# Substitutions in a nanobody against YjcQ

The target is the bacterial protein YjcQ, or possibly one domain of it.

Target sequence: MDNFKIIYKILKSLEKNMGNEEFEIESISAQQLKISYEQWEQLLIMLYDAGYITGIVASQDMEEKFKHIIEPINPSITLRGMEYLASNSFMAKAREVLKMVGDII

The binder is a 118-residue nanobody, with binding loops CDR1, CDR2 and CDR3.

Starting sequence: QVQLVESGGGLVRPGGSLRLSCAASGSTSSIVVMGWYRQAPGKQRELVARITDDDYARYADSVKGRFTISRDNAKNAVYLQMNSLKPEDTAVYYCNAATIGKALQHYWGQGTQVTVSS

This is the structural model for those sequences.
Amino acid sequence: MDNFKIIYKILKSLEKNMGNEEFEIESISAQQLKISYEQWEQLLIMLYDAGYITGIVASQDMEEKFKHIIEPINPSITLRGMEYLASNSFMAKAREVLKMVGDII
Amino acid sequence: QVQLVESGGGLVRPGGSLRLSCAASGSTSSIVVMGWYRQAPGKQRELVARITDDDYARYADSVKGRFTISRDNAKNAVYLQMNSLKPEDTAVYYCNAATIGKALQHYWGQGTQVTVSS
């Protein structure tokens, strides 16, 4: 559940800030989400690979098992991401848990 | 605006050691990760090691157990202790730092040459 709560926070924040040129990615940083930078990086890459966000450039060294980010990024939610946020059962559960604990974006 | 200056490269025999240093200046309070990448002639740049602002370290499999990354917050510096060096470690080593604000930004140093040869 922790990962889906974090995914919900990321996607919801990006949705609420569509077209906001003053939006700061720092507001959904690993530190703000209370996760490791490693986990944060992998979640962003996963959301990008699934088509839920854009604005990510990931690299994978030949001898590495996972991708990592070494380029500037500025993620944005896609229409597919908004559909996932609105209709997916894990997102609905994440919203309810976050509402229950008062951790609302 | 972060500037990175590497030092500590050089020529060393196989089995030897080197310590690389990278000093950051400018808007360093927003740095969330610093690390080392390397590029040998004709090859792609690859991650060597990186460390987050809360001291989570990650290493490439090829250097794990031989290299140690550390940082000094007071000096805004990161270090790479390189032990049991092999000819395959020969490359230009680049310091990298990522900052977070409106976007995630990456800054690179000029590179320092490490040559491991008999």

The target's site spans helices and loops, mixing acidic residues such as Glu38, Glu41 and Glu64 with hydrophobic ones such as Tyr37, Trp40 and Ile70. Numbering is sequential along each chain and follows no antibody scheme.

Every structure and binding outcome here is computed, not measured. Each design alters the parent sequence, meaning the best one so far, and is compared with it. All substitutions are in the binder.

## 1. Val33→Thr + Tyr56→Gly

Q: Is Val33→Thr + Tyr56→Gly expected to increase affinity?

A: Yes, an increase is expected, and this becomes the parent sequence. In CDR1, threonine rests against target Tyr37 as valine does, while position 56 in CDR2 has no lasting contact before or after. Binder Asp54 gains a hydrogen bond to the backbone of target Tyr37, and Arg58 adds salt bridges to target Glu41 and Glu64. CDR2 may settle more favourably, but neither substitution can take sole credit.

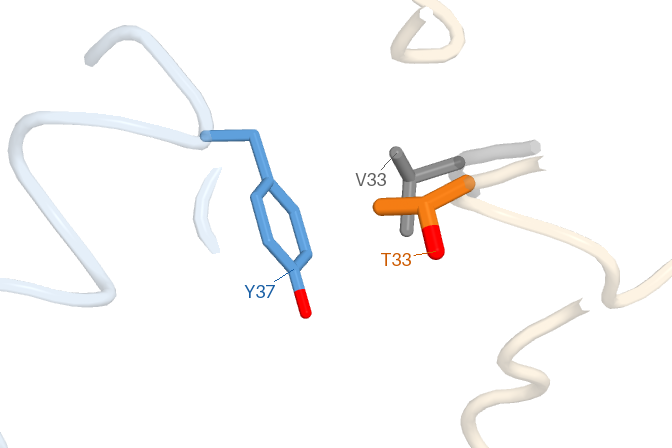
Val33→Thr beside target Tyr37, with the old side chain gray, the new one orange and the target blue. Dashes in these pictures mark polar contacts in a single prediction; the text goes by what most predictions agree on, which may be fewer bonds.

## 2. Arg58→His + Leu104→Val

Q: Is the Arg58→His + Leu104→Val variant predicted to bind worse than the parent sequence?

A: Yes, far worse, with no reliable placement on the target. Arg58 in CDR2 pairs with target Glu38, Glu41 and Glu64, and Leu104 in CDR3 lies against target Trp40 and Ile73. Both replacements are shorter, and histidine is mostly uncharged, so either could be responsible.

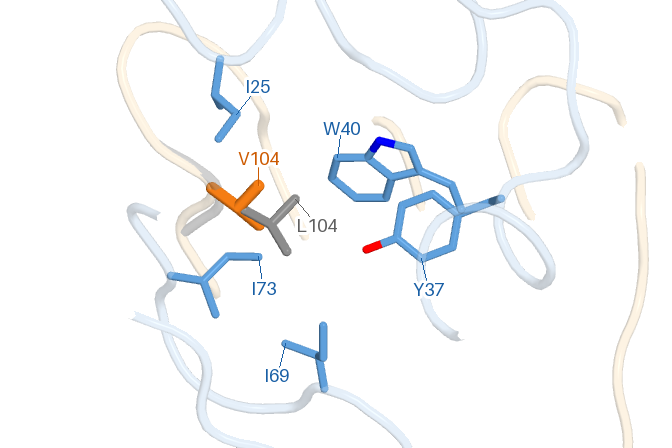
Leu104→Val amid target Ile25, Tyr37, Trp40, Ile69 and Ile73.

## 3. Arg58→Ser

Q: Could you say whether Arg58→Ser is predicted to favour binding?

A: No, it is predicted to be unfavourable. Serine only grazes target Glu38, giving up arginine's salt bridges and its hydrogen bond to the backbone of target Phe66. This acidic patch appears to need a long, positive side chain.

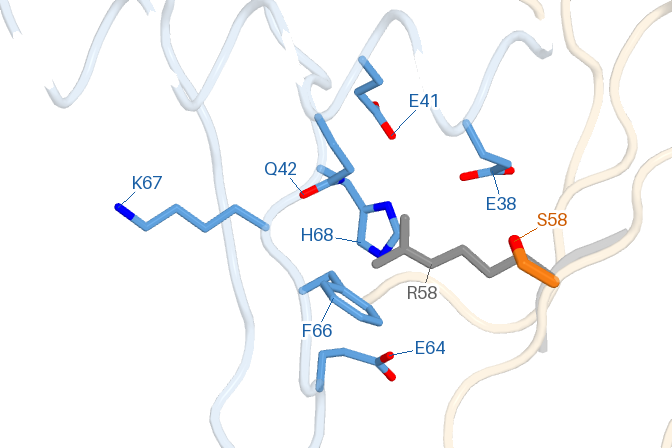
Arg58→Ser near target Glu38, Glu41, Glu64 and Phe66.

## 4. Ile100→Leu + Gly101→Lys

Q: How does Ile100→Leu + Gly101→Lys affect modelled affinity?

A: Modelled affinity decreases. In CDR3, leucine keeps isoleucine's contacts with target Ile25, Glu26, Ser29 and Trp40, and lysine keeps glycine's backbone hydrogen bonds to target Ile25 and Glu26. However, binder Lys102 loses target Glu22 and Glu24, and Arg58 loses target Glu64, suggesting a shifted fit.

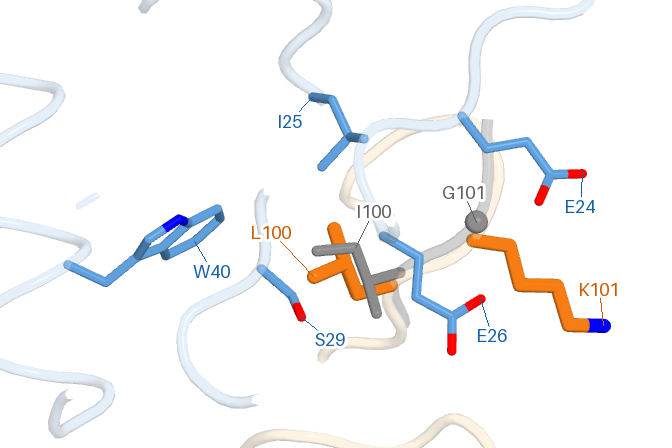
Ile100→Leu + Gly101→Lys beside target Glu24, Ile25, Glu26, Ser29 and Trp40.

## 5. Lys102→Val

Q: Should Lys102→Val be expected to raise affinity?

A: No; a large decrease is expected, and the modelled complex becomes uncertain. Lys102 in CDR3 forms a salt bridge with target Glu22, lies along Glu24 and bonds backbone to backbone with Ile25. Valine probably lacks the reach and charge for this acidic stretch.

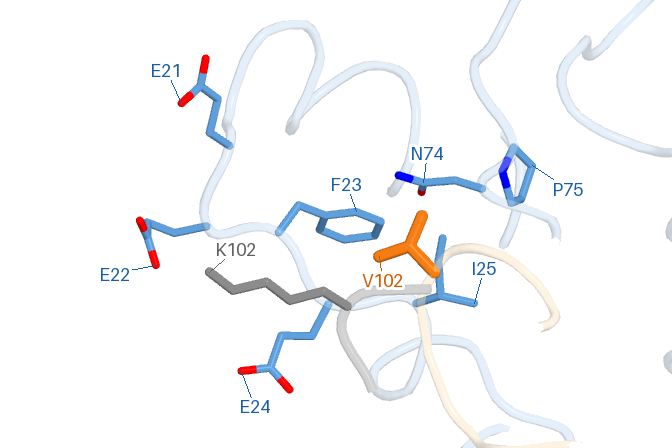
Lys102→Val, overlaid on the parent's pose, near target Glu22, Glu24 and Ile25.

## 6. Thr33→Asn + Ala103→Ile

Q: Does Thr33→Asn + Ala103→Ile give worse predicted binding?

A: No, the two designs are comparable, and the parent sequence stays. Asparagine keeps threonine's contact with target Tyr37 and adds a hydrogen bond to it. In CDR3, isoleucine meets target Asn74 as alanine does, and binder Gln105 now touches target Pro72. The substitutions may each do little, or may cancel out.

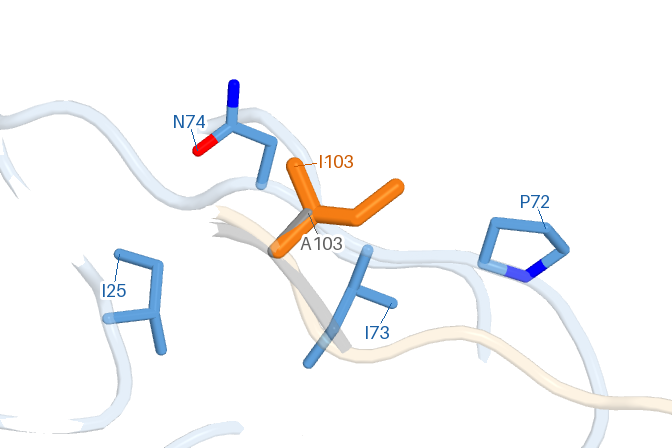
Ala103→Ile beside target Ile25, Pro72, Ile73 and Asn74.

## 7. Ile100→Leu

Q: Is Ile100→Leu alone a favourable change in the prediction?

A: No, it is unfavourable. Leucine touches the same target residues, so lost partners do not explain it, although binder Glu46 moves near the like-charged target Asp61. Isoleucine's branching may fit better here. Leucine could thus account for the decline in design 4, leaving Lys101's effect unresolved.

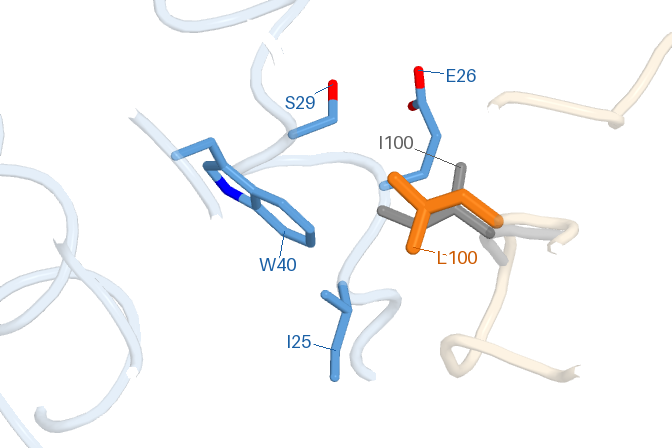
Ile100→Leu against target Ile25, Glu26, Ser29 and Trp40.

## 8. Thr33→Tyr

Q: What is the computed effect of Thr33→Tyr on affinity?

A: Computed affinity falls sharply. The new ring still meets target Tyr37, but the binder's own framework Tyr37 loses target His68 and Ile70, and Lys102 loses target Glu22. A new hydrogen bond from binder Ser62 to target Glu63 does not compensate. The extra bulk probably displaces the binder.

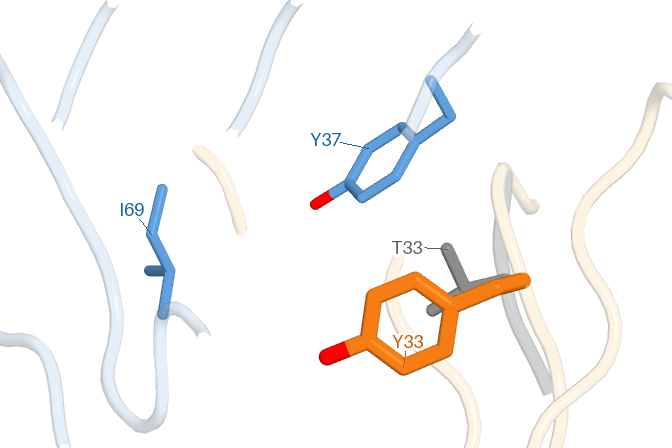
Thr33→Tyr near target Tyr37 and Ile69.

## 9. Thr33→Val + Ala98→Gly

Q: Is an affinity gain expected from Thr33→Val + Ala98→Gly?

A: No; a large loss is expected, with no dependable bound arrangement. Valine already contacts target Tyr37 in the starting design, so suspicion falls on Gly98 or the combination. Ala98 makes no steady contact with the target, but glycine might loosen the base of CDR3.

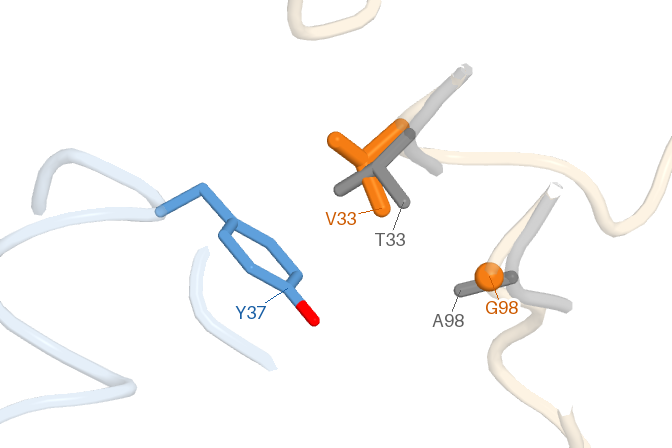
Thr33→Val + Ala98→Gly, overlaid on the parent's pose, with target Tyr37.

## 10. Arg50→Lys + Gly101→Leu

Q: Is the Arg50→Lys + Gly101→Leu variant a weaker predicted binder?

A: Yes, much weaker, and its position on the target is uncertain. Arg50 in CDR2 lies against target Tyr37 and pairs with Glu38 and Glu41; lysine keeps the charge but lacks the broad, flat tip. Leucine might also crowd the backbone pairing at position 101. The two effects cannot be separated.

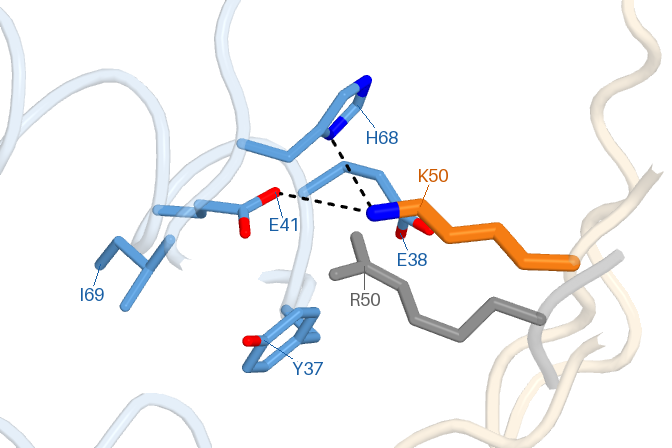
Arg50→Lys near target Tyr37, Glu38 and Glu41.

## 11. Ala103→Ile

Q: Would Ala103→Ile alone be predicted to help binding?

A: Yes, it is favourable and joins the parent sequence. Isoleucine offers target Asn74 more surface than alanine, and binder Gln105 again reaches target Pro72, plausibly giving CDR3 a closer fit. This suggests that Asn33 offsets the benefit in design 6, despite its hydrogen bond.

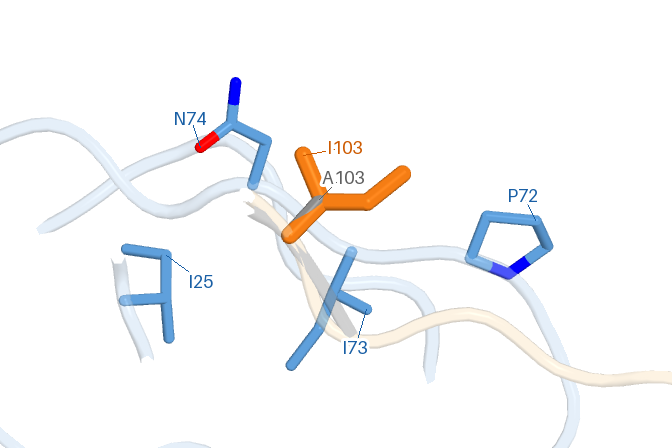
Ala103→Ile next to target Pro72, Ile73 and Asn74.

## 12. Arg58→Tyr

Q: What does Arg58→Tyr do to predicted affinity?

A: Predicted affinity drops steeply, and no convincing complex emerges. Arginine here pairs with the target's glutamates, bonds to its Phe66 backbone and rests on its His68. Tyrosine, like serine, cannot form salt bridges, and its rigid ring may also fit poorly.

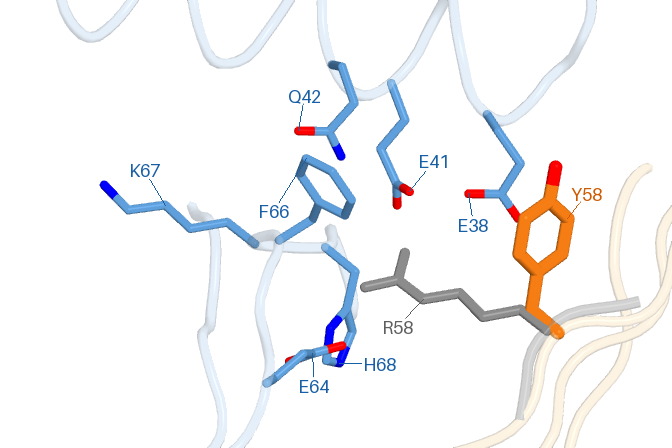
Arg58→Tyr, overlaid on the parent's pose, near target Glu38, Glu41, Glu64 and His68.

## 13. Arg58→Gln + Lys102→Arg

Q: Is Arg58→Gln + Lys102→Arg expected to strengthen binding?

A: No; a large decrease is expected, without a trustworthy binding position. Glutamine removes the charge at position 58, a likely cause given the other replacements there. Arginine at 102 keeps a positive charge for target Glu22, but its own effect is unknown.

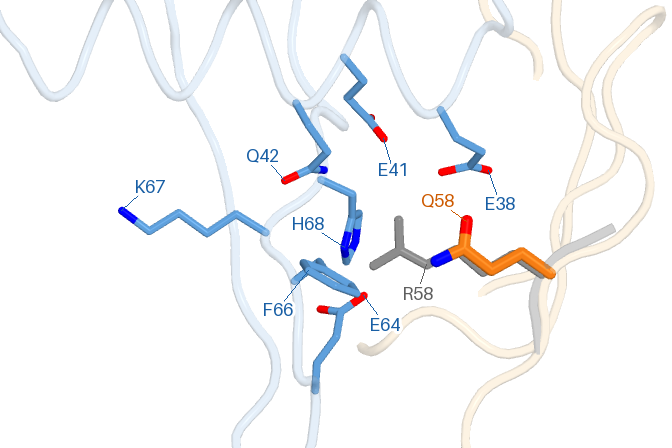
Arg58→Gln, overlaid on the parent's pose, near target Glu38, Glu41, Glu64 and Phe66.

## 14. Asp54→Ile + Leu104→Asp

Q: Is Asp54→Ile + Leu104→Asp modelled as worse than the parent sequence?

A: Yes, far worse, with no clear way to dock. Isoleucine's side chain cannot reproduce Asp54's hydrogen bond to the backbone of target Tyr37. Aspartate puts a charge where Leu104 meets the hydrophobic target residues Trp40 and Ile73. Either could be costly.

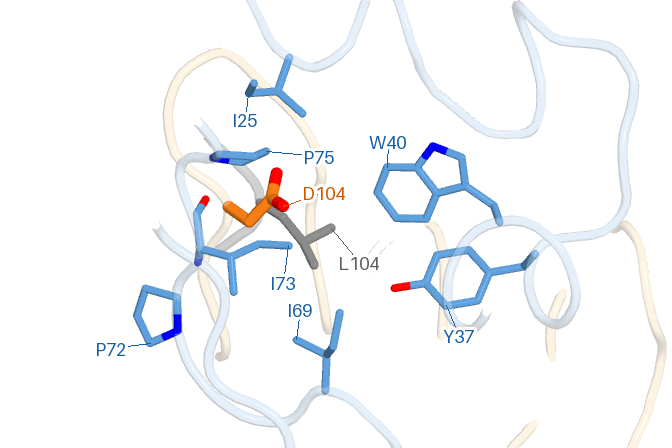
Leu104→Asp, overlaid on the parent's pose, amid target Ile25, Trp40 and Ile73.

## 15. His106→Phe

Q: Could you say whether His106→Phe is favourable for predicted binding?

A: Yes, it is favourable and is carried forward. His106 in CDR3 hydrogen-bonds to the backbone of target Ile69 and touches Ile70 and Glu71. Phenylalanine gives up that bond but spreads across target Ile69, Ile70, Glu71 and Pro72. Broader nonpolar packing appears to outweigh the loss.

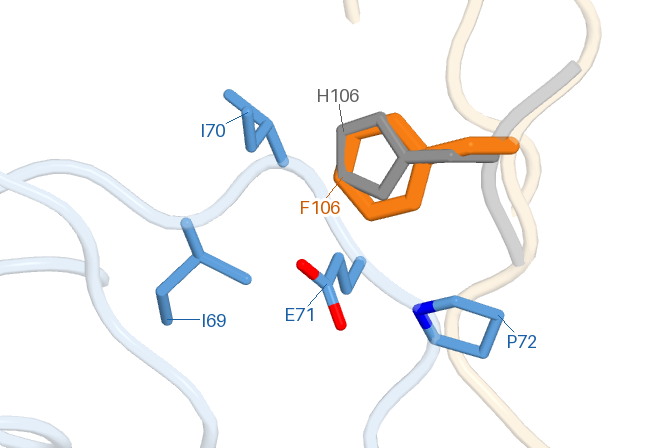
His106→Phe against target Ile69, Ile70, Glu71 and Pro72.

## 16. Gln105→Asp

Q: How does computed affinity respond to Gln105→Asp?

A: There is no discernible effect, so Gln105 stays. Both side chains rest on target Pro72, suggesting that this CDR3 contact tolerates a shorter, charged residue.

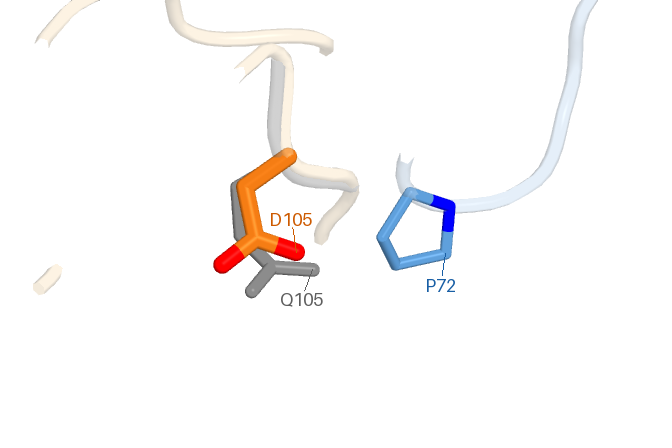
Gln105→Asp beside target Pro72.

## 17. Asp53→Asn

Q: Is Asp53→Asn expected to increase affinity?

A: No; little change is expected, and Asp53 stays. This CDR2 aspartate has no persistent target contact, and asparagine merely brushes target Gln31, so the charge probably matters little here.

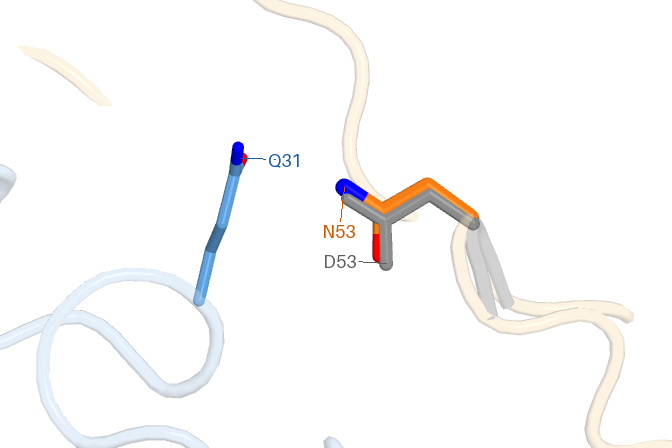
Asp53→Asn near target Gln31.

## What the predictions favour

Design 15 is the best overall, carrying Val33→Thr + Tyr56→Gly + Ala103→Ile + His106→Phe. Its interface is modelled with confidence, and its predicted binding is far better than the starting design's.

Final sequence: QVQLVESGGGLVRPGGSLRLSCAASGSTSSIVTMGWYRQAPGKQRELVARITDDDGARYADSVKGRFTISRDNAKNAVYLQMNSLKPEDTAVYYCNAATIGKILQFYWGQGTQVTVSS

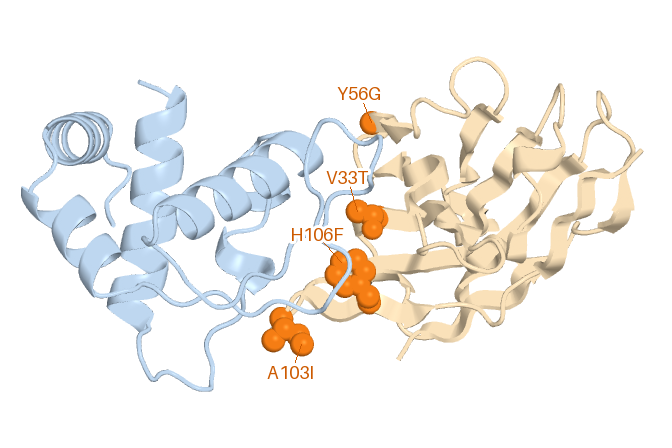
The final complex, with the target pale blue, the binder pale orange and side chains that differ from the start as orange spheres.

The predictions favour long, positive side chains facing the target's acidic patches: binder Arg58 near Glu41 and Glu64, and Lys102 near Glu22 and Glu24. Binder Arg50 also pairs with target glutamates, though it is never varied alone.

They also favour well-fitted hydrophobic residues in CDR3: Ile100 by target Ile25 and Trp40, Ile103 on target Asn74, and Phe106 across target Ile69 to Pro72. Binder Gly101 and Leu104 supply backbone hydrogen bonds and, like Ala98 and Asp54, seem prudent to keep, although the evidence comes only from paired substitutions. Target Tyr37 appears to suit a small partner such as threonine at binder position 33.

In the binder, the changes to avoid are a bulky ring at 33, leucine at 100, and short or uncharged residues at 58 and 102. Positions 53 and 105 tolerate the polar swaps tried, with no predicted gain.